The target was a bacterial NIPSNAP domain-containing protein.

Target sequence: MGKLMSGPIVEIRDYTIEAEWLEAYRQWAEEIAAPWLKANLDVIDFWMDCGIDADVGGSAPNVSPNGQPNVCWIIRWASKEDRDKGFAAFGSSPEWQAIWAQHPNANAYLHMNARFMEAVG

Starting nanobody sequence: QWQLVESGGGLVQAGGSLRLSCTASGFTFSKHDMGWYRQTAGNEREWVAFITTDGSTLYADSVKGRFTISRDNAKNTVYLQMNSLKPEDTAVYYCATFPGHFLLNLGPPLYWGQGTPVTVSS

In silico complex, binder last:
Amino acid sequence: MGKLMSGPIVEIRDYTIEAEWLEAYRQWAEEIAAPWLKANLDVIDFWMDCGIDADVGGSAPNVSPNGQPNVCWIIRWASKEDRDKGFAAFGSSPEWQAIWAQHPNANAYLHMNARFMEAVG
Amino acid sequence: QWQLVESGGGLVQAGGSLRLSCTASGFTFSKHDMGWYRQTAGNEREWVAFITTDGSTLYADSVKGRFTISRDNAKNTVYLQMNSLKPEDTAVYYCATFPGHFLLNLGPPLYWGQGTPVTVSS
């Protein structure tokens, strides 16, 4: 019998923030959003582009005209269902709504994705 | 102008049923994820149920198995069928719409309805 899937996962969230808005986004994330997320979710960490060019390779690399992600954060979840419910609850959080109200530009997300992965081993 | 109008609330005895409706206007309903929230006096609004543009659904644990969310894109309407109602379901129920995928973009709903009160008597 193969491995039964219901164990913990990680969610890797990657964004490409428009270059004009990236510094304002960094300030918002560093000062209020990321601290709150780390306090309220099982966040591994929250990272932003450090000015080092991405290395891209492989036999058929996928290179976006929008560039590579410049924001990444990773969350541990007990399951995909717990992730869906956890994020659904943000719509009920007055604290999160107040933090989001200070977002510099909600339209600055050129690309967003979330990948769901399990540990190897 | 974009509007969400809830209806169908009222007074019902415990164990009873109600169907809430939310009719949308002023935007392309079929392209928006929709949700229901509720609020009791002195408390924050809490999430109840969501439905995506393709019909996938998600429910809060407190209502799962008792409430069903559905949508009719031809009528620009989202429904909440509430069965086996309990006194703790007493709240003002709000319809909400989202700018896109509600679990990828973590911003607040774009619009809220005015709310429809539901009272469940013991």
């Amino acid at each position: 019998m193969g491995k039964l899937m219901s164990g913990p996962i990680v969610e890797i969230r990657d964004y490409t923030i428009e270059a004009e808005w990236l510094e304002a986004y960094r300030q918002w994330a560093e000062e209020i959003a990321a601290p709150w997320l780390k306090a309220n979710l099982d966040v591994i960490d929250f990272w932003m582009d450090c000015g080092i060019d991405a290395d891209v390779g492989g036999s058929a690399p996928n290179v976006s005209p929008n560039g590579q992600p410049n924001v990444c954060w990773i969350i541990r979840w007990a399951s995909k269902e717990d992730r869906d419910k956890g994020f659904a609850a943000f719509g009920s959080s007055p604290e999160w709504q107040a933090i989001w109200a200070q977002h510099p530009n909600a339209n600055a997300y050129l690309h967003m994705n979330a990948r769901f992965m399990e540990a190897v081993g | 102008q974009w509007q969400l109008v809830e209806s169908g609330g009222g007074l019902v005895q415990a164990g009873g049923s109600l169907r809430l409706s939310c009719t949308a206007s002023g935007f392309t309903f079929s392209k928006h994820d929709m949700g229901w929230y509720r609020q009791t006096a002195g408390n924050e609004r809490e999430w109840v149920a969501f439905i995506t543009t393709d019909g996938s659904t998600l429910y809060a644990d407190s209502v799962k198995g008792r409430f069903t969310i559905s949508r009719d894109n031809a009528k620009n309407t989202v429904y909440l069928q509430m069965n086996s109602l309990k006194p703790e379901d007493t709240a003002v129920y709000y319809c909400a719409t989202f700018p896109g995928h509600f679990l990828l973009n973590l911003g607040p709903p774009l619009y809220w309805g005015q709310g429809t009160p539901v009272t469940v008597s013991s």

Structures and binding changes alike were predicted by computer, not measured in the lab.

With Leu104Asn and Leu106Gln in the binder's CDR3 loop, predicted binding was far worse than that of the starting design. Leu104 had rested against target Met112 and Asn113, and Leu106 among the target's aromatic Trp73, Phe87, Phe90 and Trp96. The variant could not be placed reliably, perhaps because polar amides suit these greasy surfaces poorly.

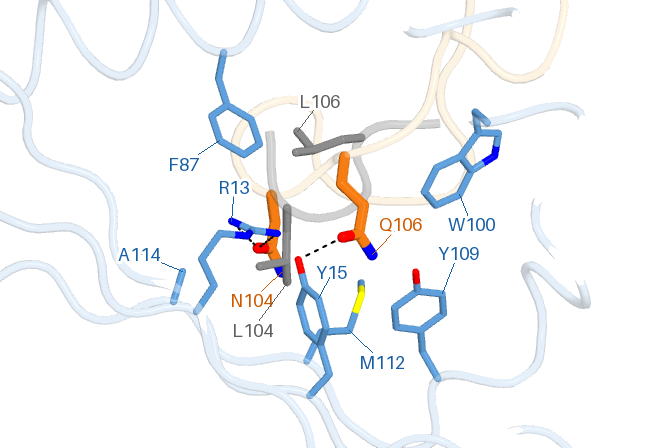
Leu104Asn and Leu106Gln near target Phe87 and Met112, with old side chains gray, new ones orange and target residues blue. Only one of the repeated predictions is pictured each time, with dashes for its possible hydrogen bonds; the text follows the consensus of the predictions, so the two can differ.

Versus the parent sequence (the best design so far), the variant with Tyr59Asp, Leu104Trp and Pro108Trp was predicted to bind more weakly. Position 59, in CDR2, still only grazed target Lys85. The binder shifted, possibly to fit the bulky rings: position 104 traded target Met112 and Asn113 for Ala88, and position 108 left target Trp100 for Met112.

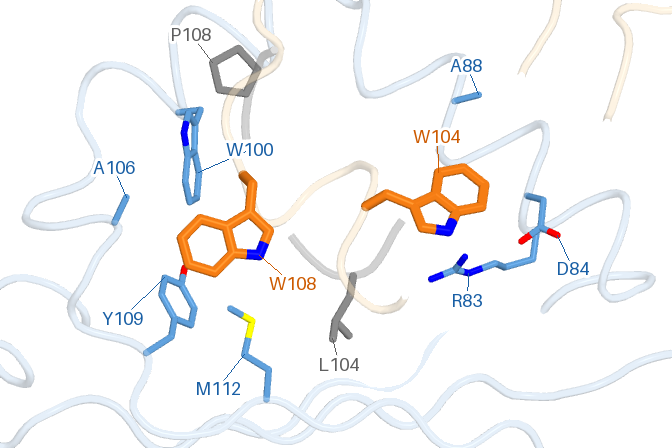
Leu104Trp and Pro108Trp with target Ala88, Trp100 and Met112.

Tyr59Phe with Leu106Lys was a large loss for modelled binding, leaving no dependable picture of the complex. Burying a charge among the target's aromatic rings is a plausible cause, though neither swap was tested alone.

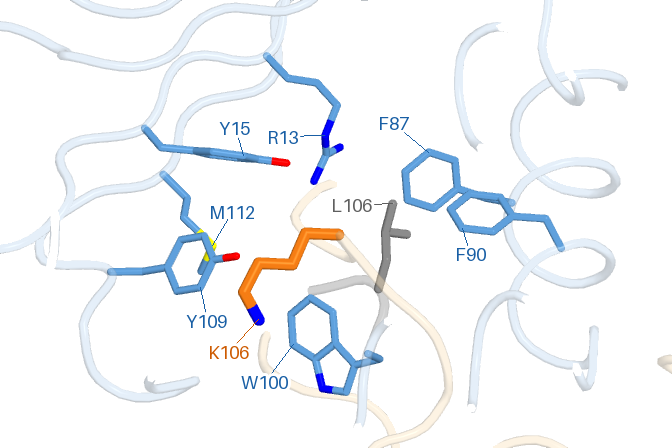
Leu106Lys with target Arg13, Phe87 and Phe90.

On its own, Leu104Tyr lowered predicted binding. Besides touching target Met112 and Asn113, the leucine had hydrogen-bonded through its backbone to target Arg13. Tyrosine's position was uncertain, but its broad ring may fit poorly there.

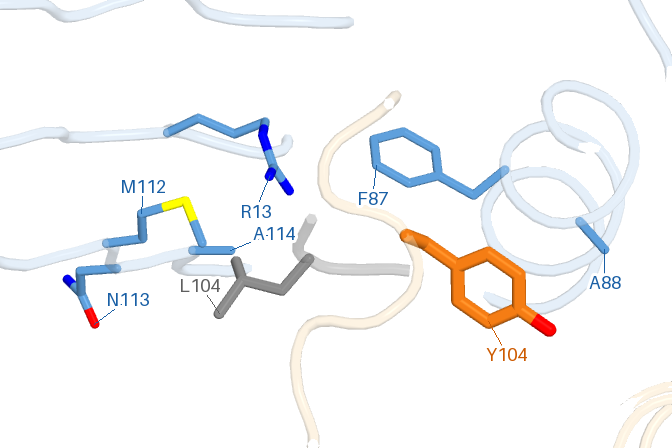
Leu104Tyr with target Arg13, Met112 and Asn113.

Gly107Trp and Pro108Val were expected to make the binder stick less tightly. The glycine had only brushed target Trp100, whereas tryptophan reached the aromatic cluster and formed a backbone hydrogen bond with target Gly91. Val108 stayed against target Trp100. However, binder Leu103 lost target Phe87 and binder Leu104 lost target Met112, suggesting that the new ring gained its contacts at its neighbors' expense.

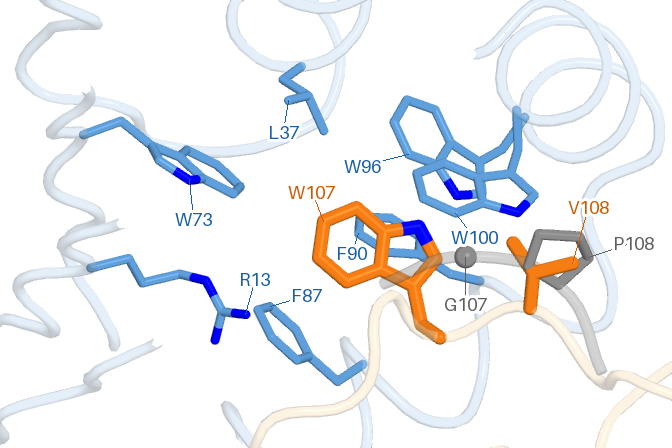
Gly107Trp and Pro108Val near target Phe87, Trp96 and Trp100, with the old binder laid onto the new pose.

For Phe50Thr, Leu58Phe and Leu106Lys, computed binding fell far below that of the parent sequence. In CDR2, Phe50 had leaned on target Ala88 and Leu58 on target Asp84. No reliable arrangement emerged, so lysine at 106 was again a suspect, although the other swaps may have contributed.

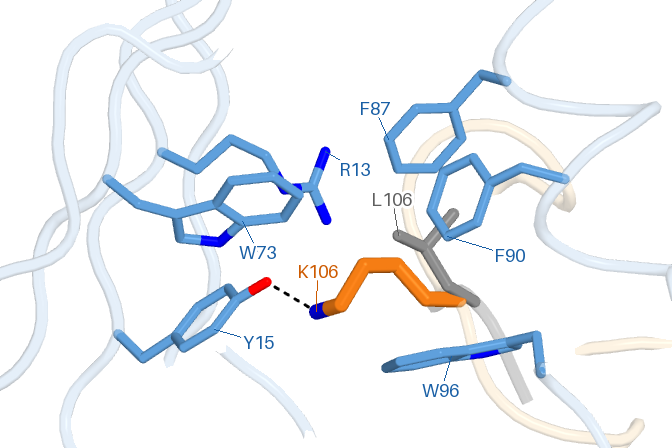
Leu106Lys with target Trp73, Phe87, Phe90 and Trp96.

Compared with the parent sequence, the Leu58Ile variant was predicted to be the stronger binder. Isoleucine lay against target Asp84, as leucine had, while binder Lys64 no longer sat close to target Lys85. Easing that repulsion between positive charges may have helped. The swap was carried forward.

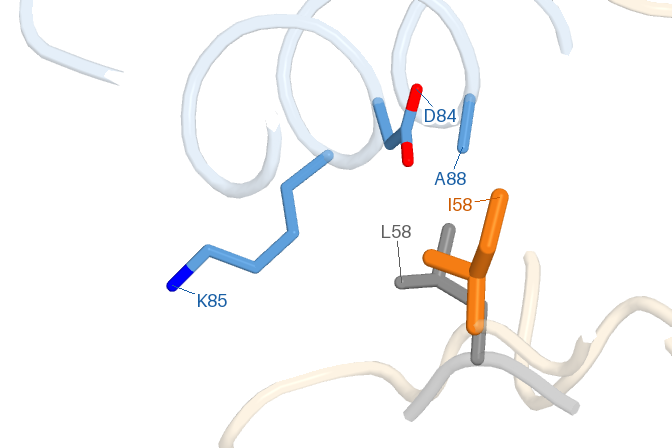
Leu58Ile with target Asp84, Lys85 and Ala88.

Leu104His with Leu106Phe was a loss for predicted binding. The binder moved, and position 104 gave up target Arg13, Met112, Asn113 and Ala114 for Phe87. Phe106 reached target Arg13, Leu41 and Ile75 but lacked leucine's contacts with Phe87 and Trp96. Binder Leu103 also lost packing, so the two rings may have unseated the loop.

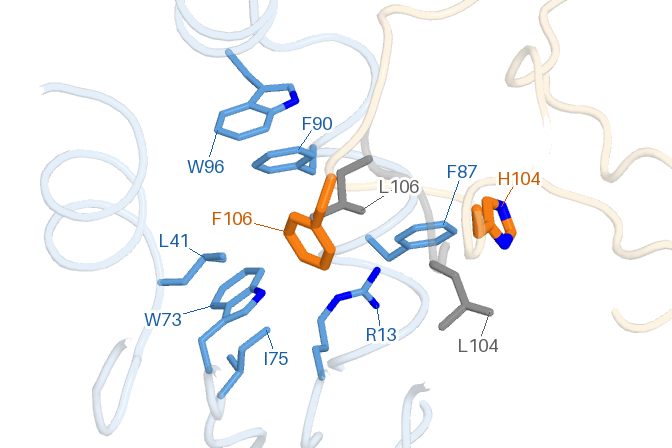
Leu104His and Leu106Phe with target Leu41, Trp73, Ile75 and Phe87.

Together, Leu103Gln and Pro108Ser sharply lowered modelled binding. Ser108 still met target Trp100. Gln103 kept the backbone hydrogen bonds to target Arg13 and Arg83, but left the target's helical Asp84, Phe87 and Ala88 for Phe116. Those bonds apparently could not make up for lost nonpolar packing, though removing a rigid proline may also have mattered.

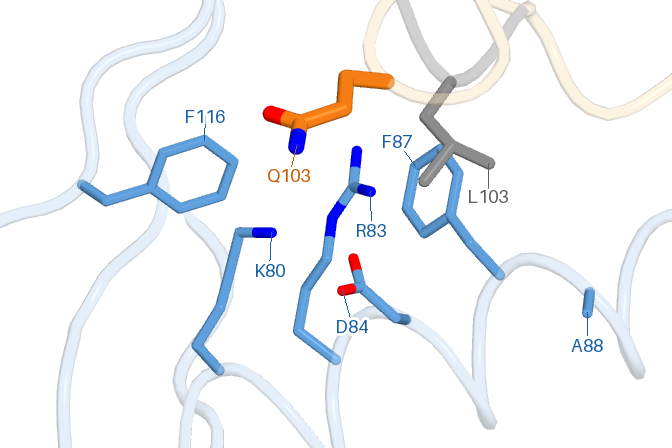
Leu103Gln with target Asp84, Phe87 and Phe116.

Tyr59Arg, Leu106Ile and Gly107Arg were predicted to make the binder hold on more tightly. Position 59 stayed peripheral, and Ile106 preserved leucine's aromatic contacts. Arg107 settled against target Trp100, which glycine had hardly reached, and binder Pro108 gained target Trp96 and Gln97. Arginine often pairs well with tryptophan's ring, but its share of the gain was not isolated. All three swaps entered the parent sequence.

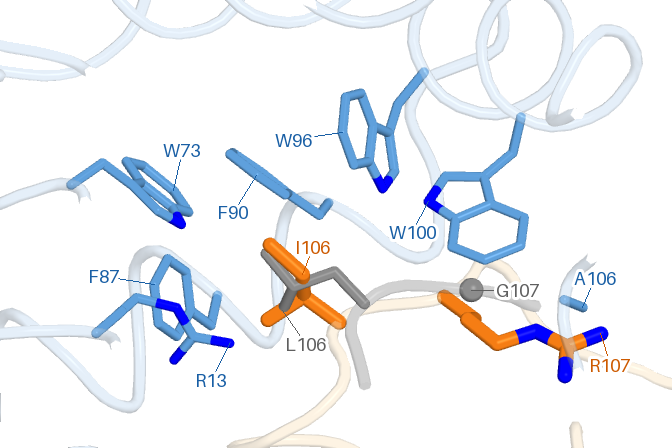
Leu106Ile and Gly107Arg with target Phe87, Trp96 and Trp100.

Predicted binding for Ile106Gly was worse than for the new parent sequence. The backbone hydrogen bond to target Trp96 survived, but packing against the aromatic cluster vanished. This single swap suggests that the side chain earned its place by filling that pocket.

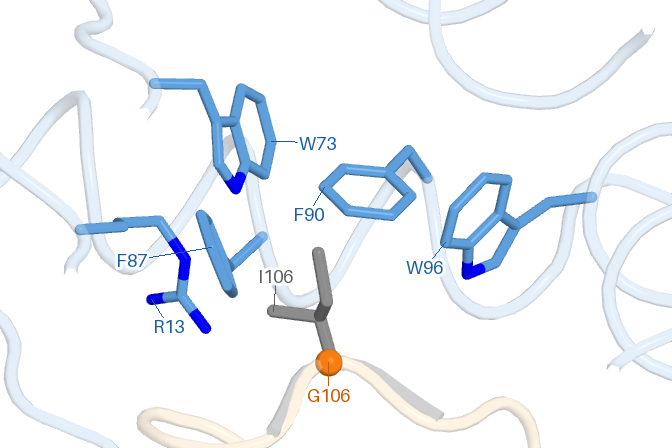
Ile106Gly with target Trp73, Phe87, Phe90 and Trp96.

Against the parent sequence, the variant with Phe98Gly and Phe102Trp was computed to be a much weaker binder. Phe102 had covered target Phe87 and Ala88, while Phe98 had skimmed target Gly91. Neither replacement held a consistent contact, and binder Leu104 lost target Asn113. The phenylalanines may have helped shape CDR3.

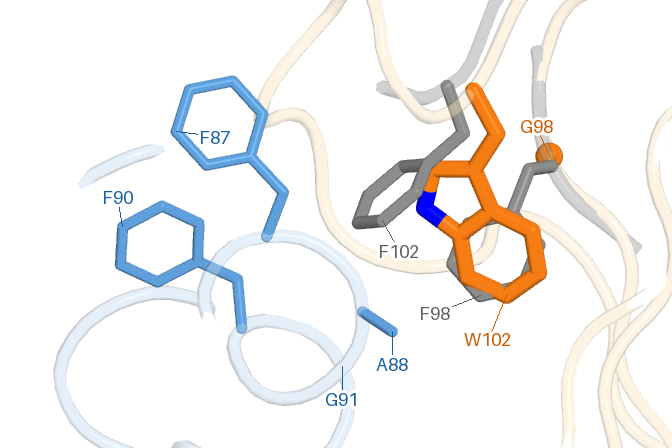
Phe98Gly and Phe102Trp with target Phe87, Ala88 and Gly91.

Ile58Asn was roughly neutral for predicted binding. A hydrogen bond to target Asp84 replaced packing on that residue, while binder Phe50 gained target Asp84 and Ala88, and the backbone of binder Leu103 bonded to target Arg13. These changes seem to have balanced out. The parent sequence kept isoleucine.

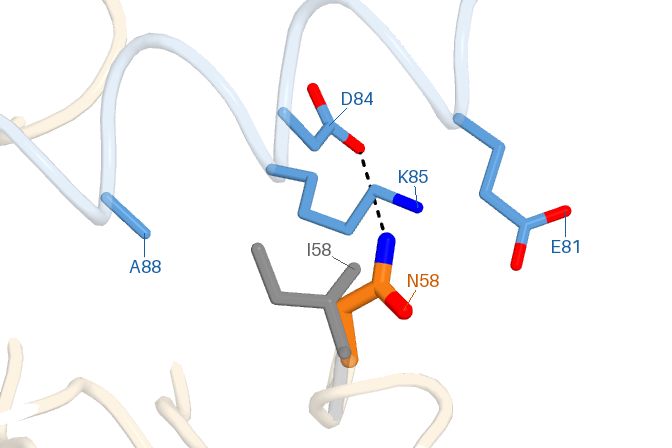
Ile58Asn with target Asp84, Lys85 and Ala88.

Here Phe98Leu and Pro108Met greatly reduced expected binding. Phe98 had only grazed target Gly91, but Pro108 had nestled against target Trp96, Gln97 and Trp100. With no trustworthy placement of the variant, contacts could not explain the result, though a looser loop is one possibility.

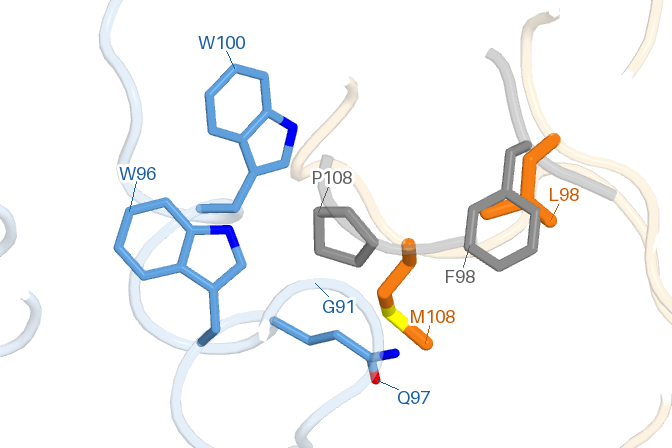
Phe98Leu and Pro108Met with target Gly91, Trp96 and Trp100.

Put simply, Ile106Leu and Pro109Ala tightened the binder's predicted grip. The restored leucine kept target Trp73, Phe87 and the hydrogen bond to Trp96, but traded packing on target Phe90 and Trp96 for Arg13. Ala109 touched target Gly91 less than proline had, while the binder's framework Trp112 gained target Ser92. These mixed changes offer no clear explanation. Both swaps were kept.

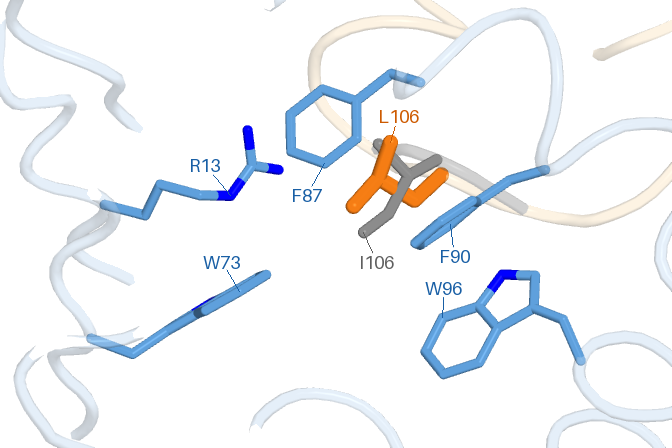
Ile106Leu with target Arg13, Trp73 and Phe87.

With Ile58Arg, Leu104Pro and Leu106Asn, modelled binding was far poorer than that of the parent sequence. The complex could not be modelled with confidence, and any of the swaps might be responsible. Arginine put a positive charge where isoleucine had touched target Asp84 and Lys85, proline constrained a backbone that had bonded to target Arg13, and asparagine offered the aromatic pocket a polar group.

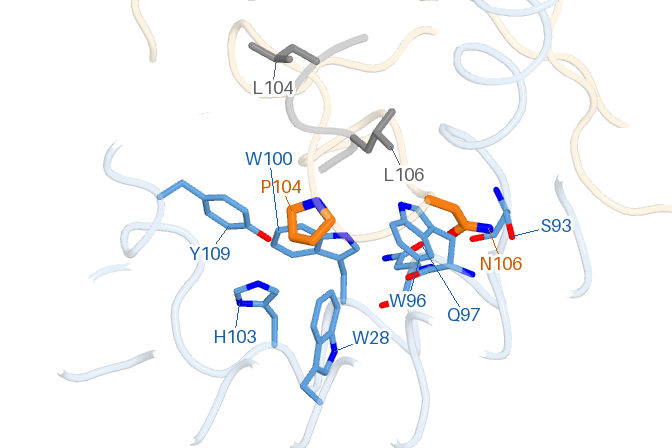
Leu104Pro and Leu106Asn with target Trp96 and Trp100, the variant laid onto the earlier design's pose.

The best design overall was the variant made by Ile106Leu and Pro109Ala. It differed from the start by Leu58Ile, Tyr59Arg, Gly107Arg and Pro109Ala, and was predicted to bind far better, with a confidently modelled interface.

Final sequence: QWQLVESGGGLVQAGGSLRLSCTASGFTFSKHDMGWYRQTAGNEREWVAFITTDGSTIRADSVKGRFTISRDNAKNTVYLQMNSLKPEDTAVYYCATFPGHFLLNLRPALYWGQGTPVTVSS

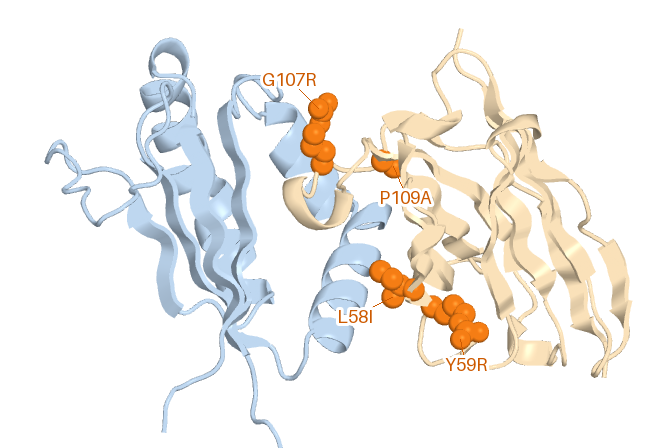
The final complex, with the target pale blue, the binder pale orange and side chains that differ from the start as orange spheres.

Against this target, the predictions favor a largely hydrophobic CDR3 with closely fitted side chains. That means leucine or isoleucine at 106 for the pocket around target Trp73 and Phe87, and leucine at 104 against target Met112 and Asn113. Binder Phe102 and Leu103 cover the target helix around Phe87, while Arg107 and Pro108 meet target Trp100. Keeping these residues and Phe98 looks favorable, although the evidence for them came from combined swaps.

Outside CDR3, the predictions favor isoleucine at 58 beside target Asp84, with asparagine about as good. The best design also had salt bridges from binder Asp61 to target Lys85 and from binder Lys64 to target Glu81, though neither position was varied. The changes to avoid appear to be glycine or a polar or charged residue at 106, a polar one at 103 or 104, and larger rings at 102, 104 and 106 through 108, where new contacts could come at the cost of existing ones.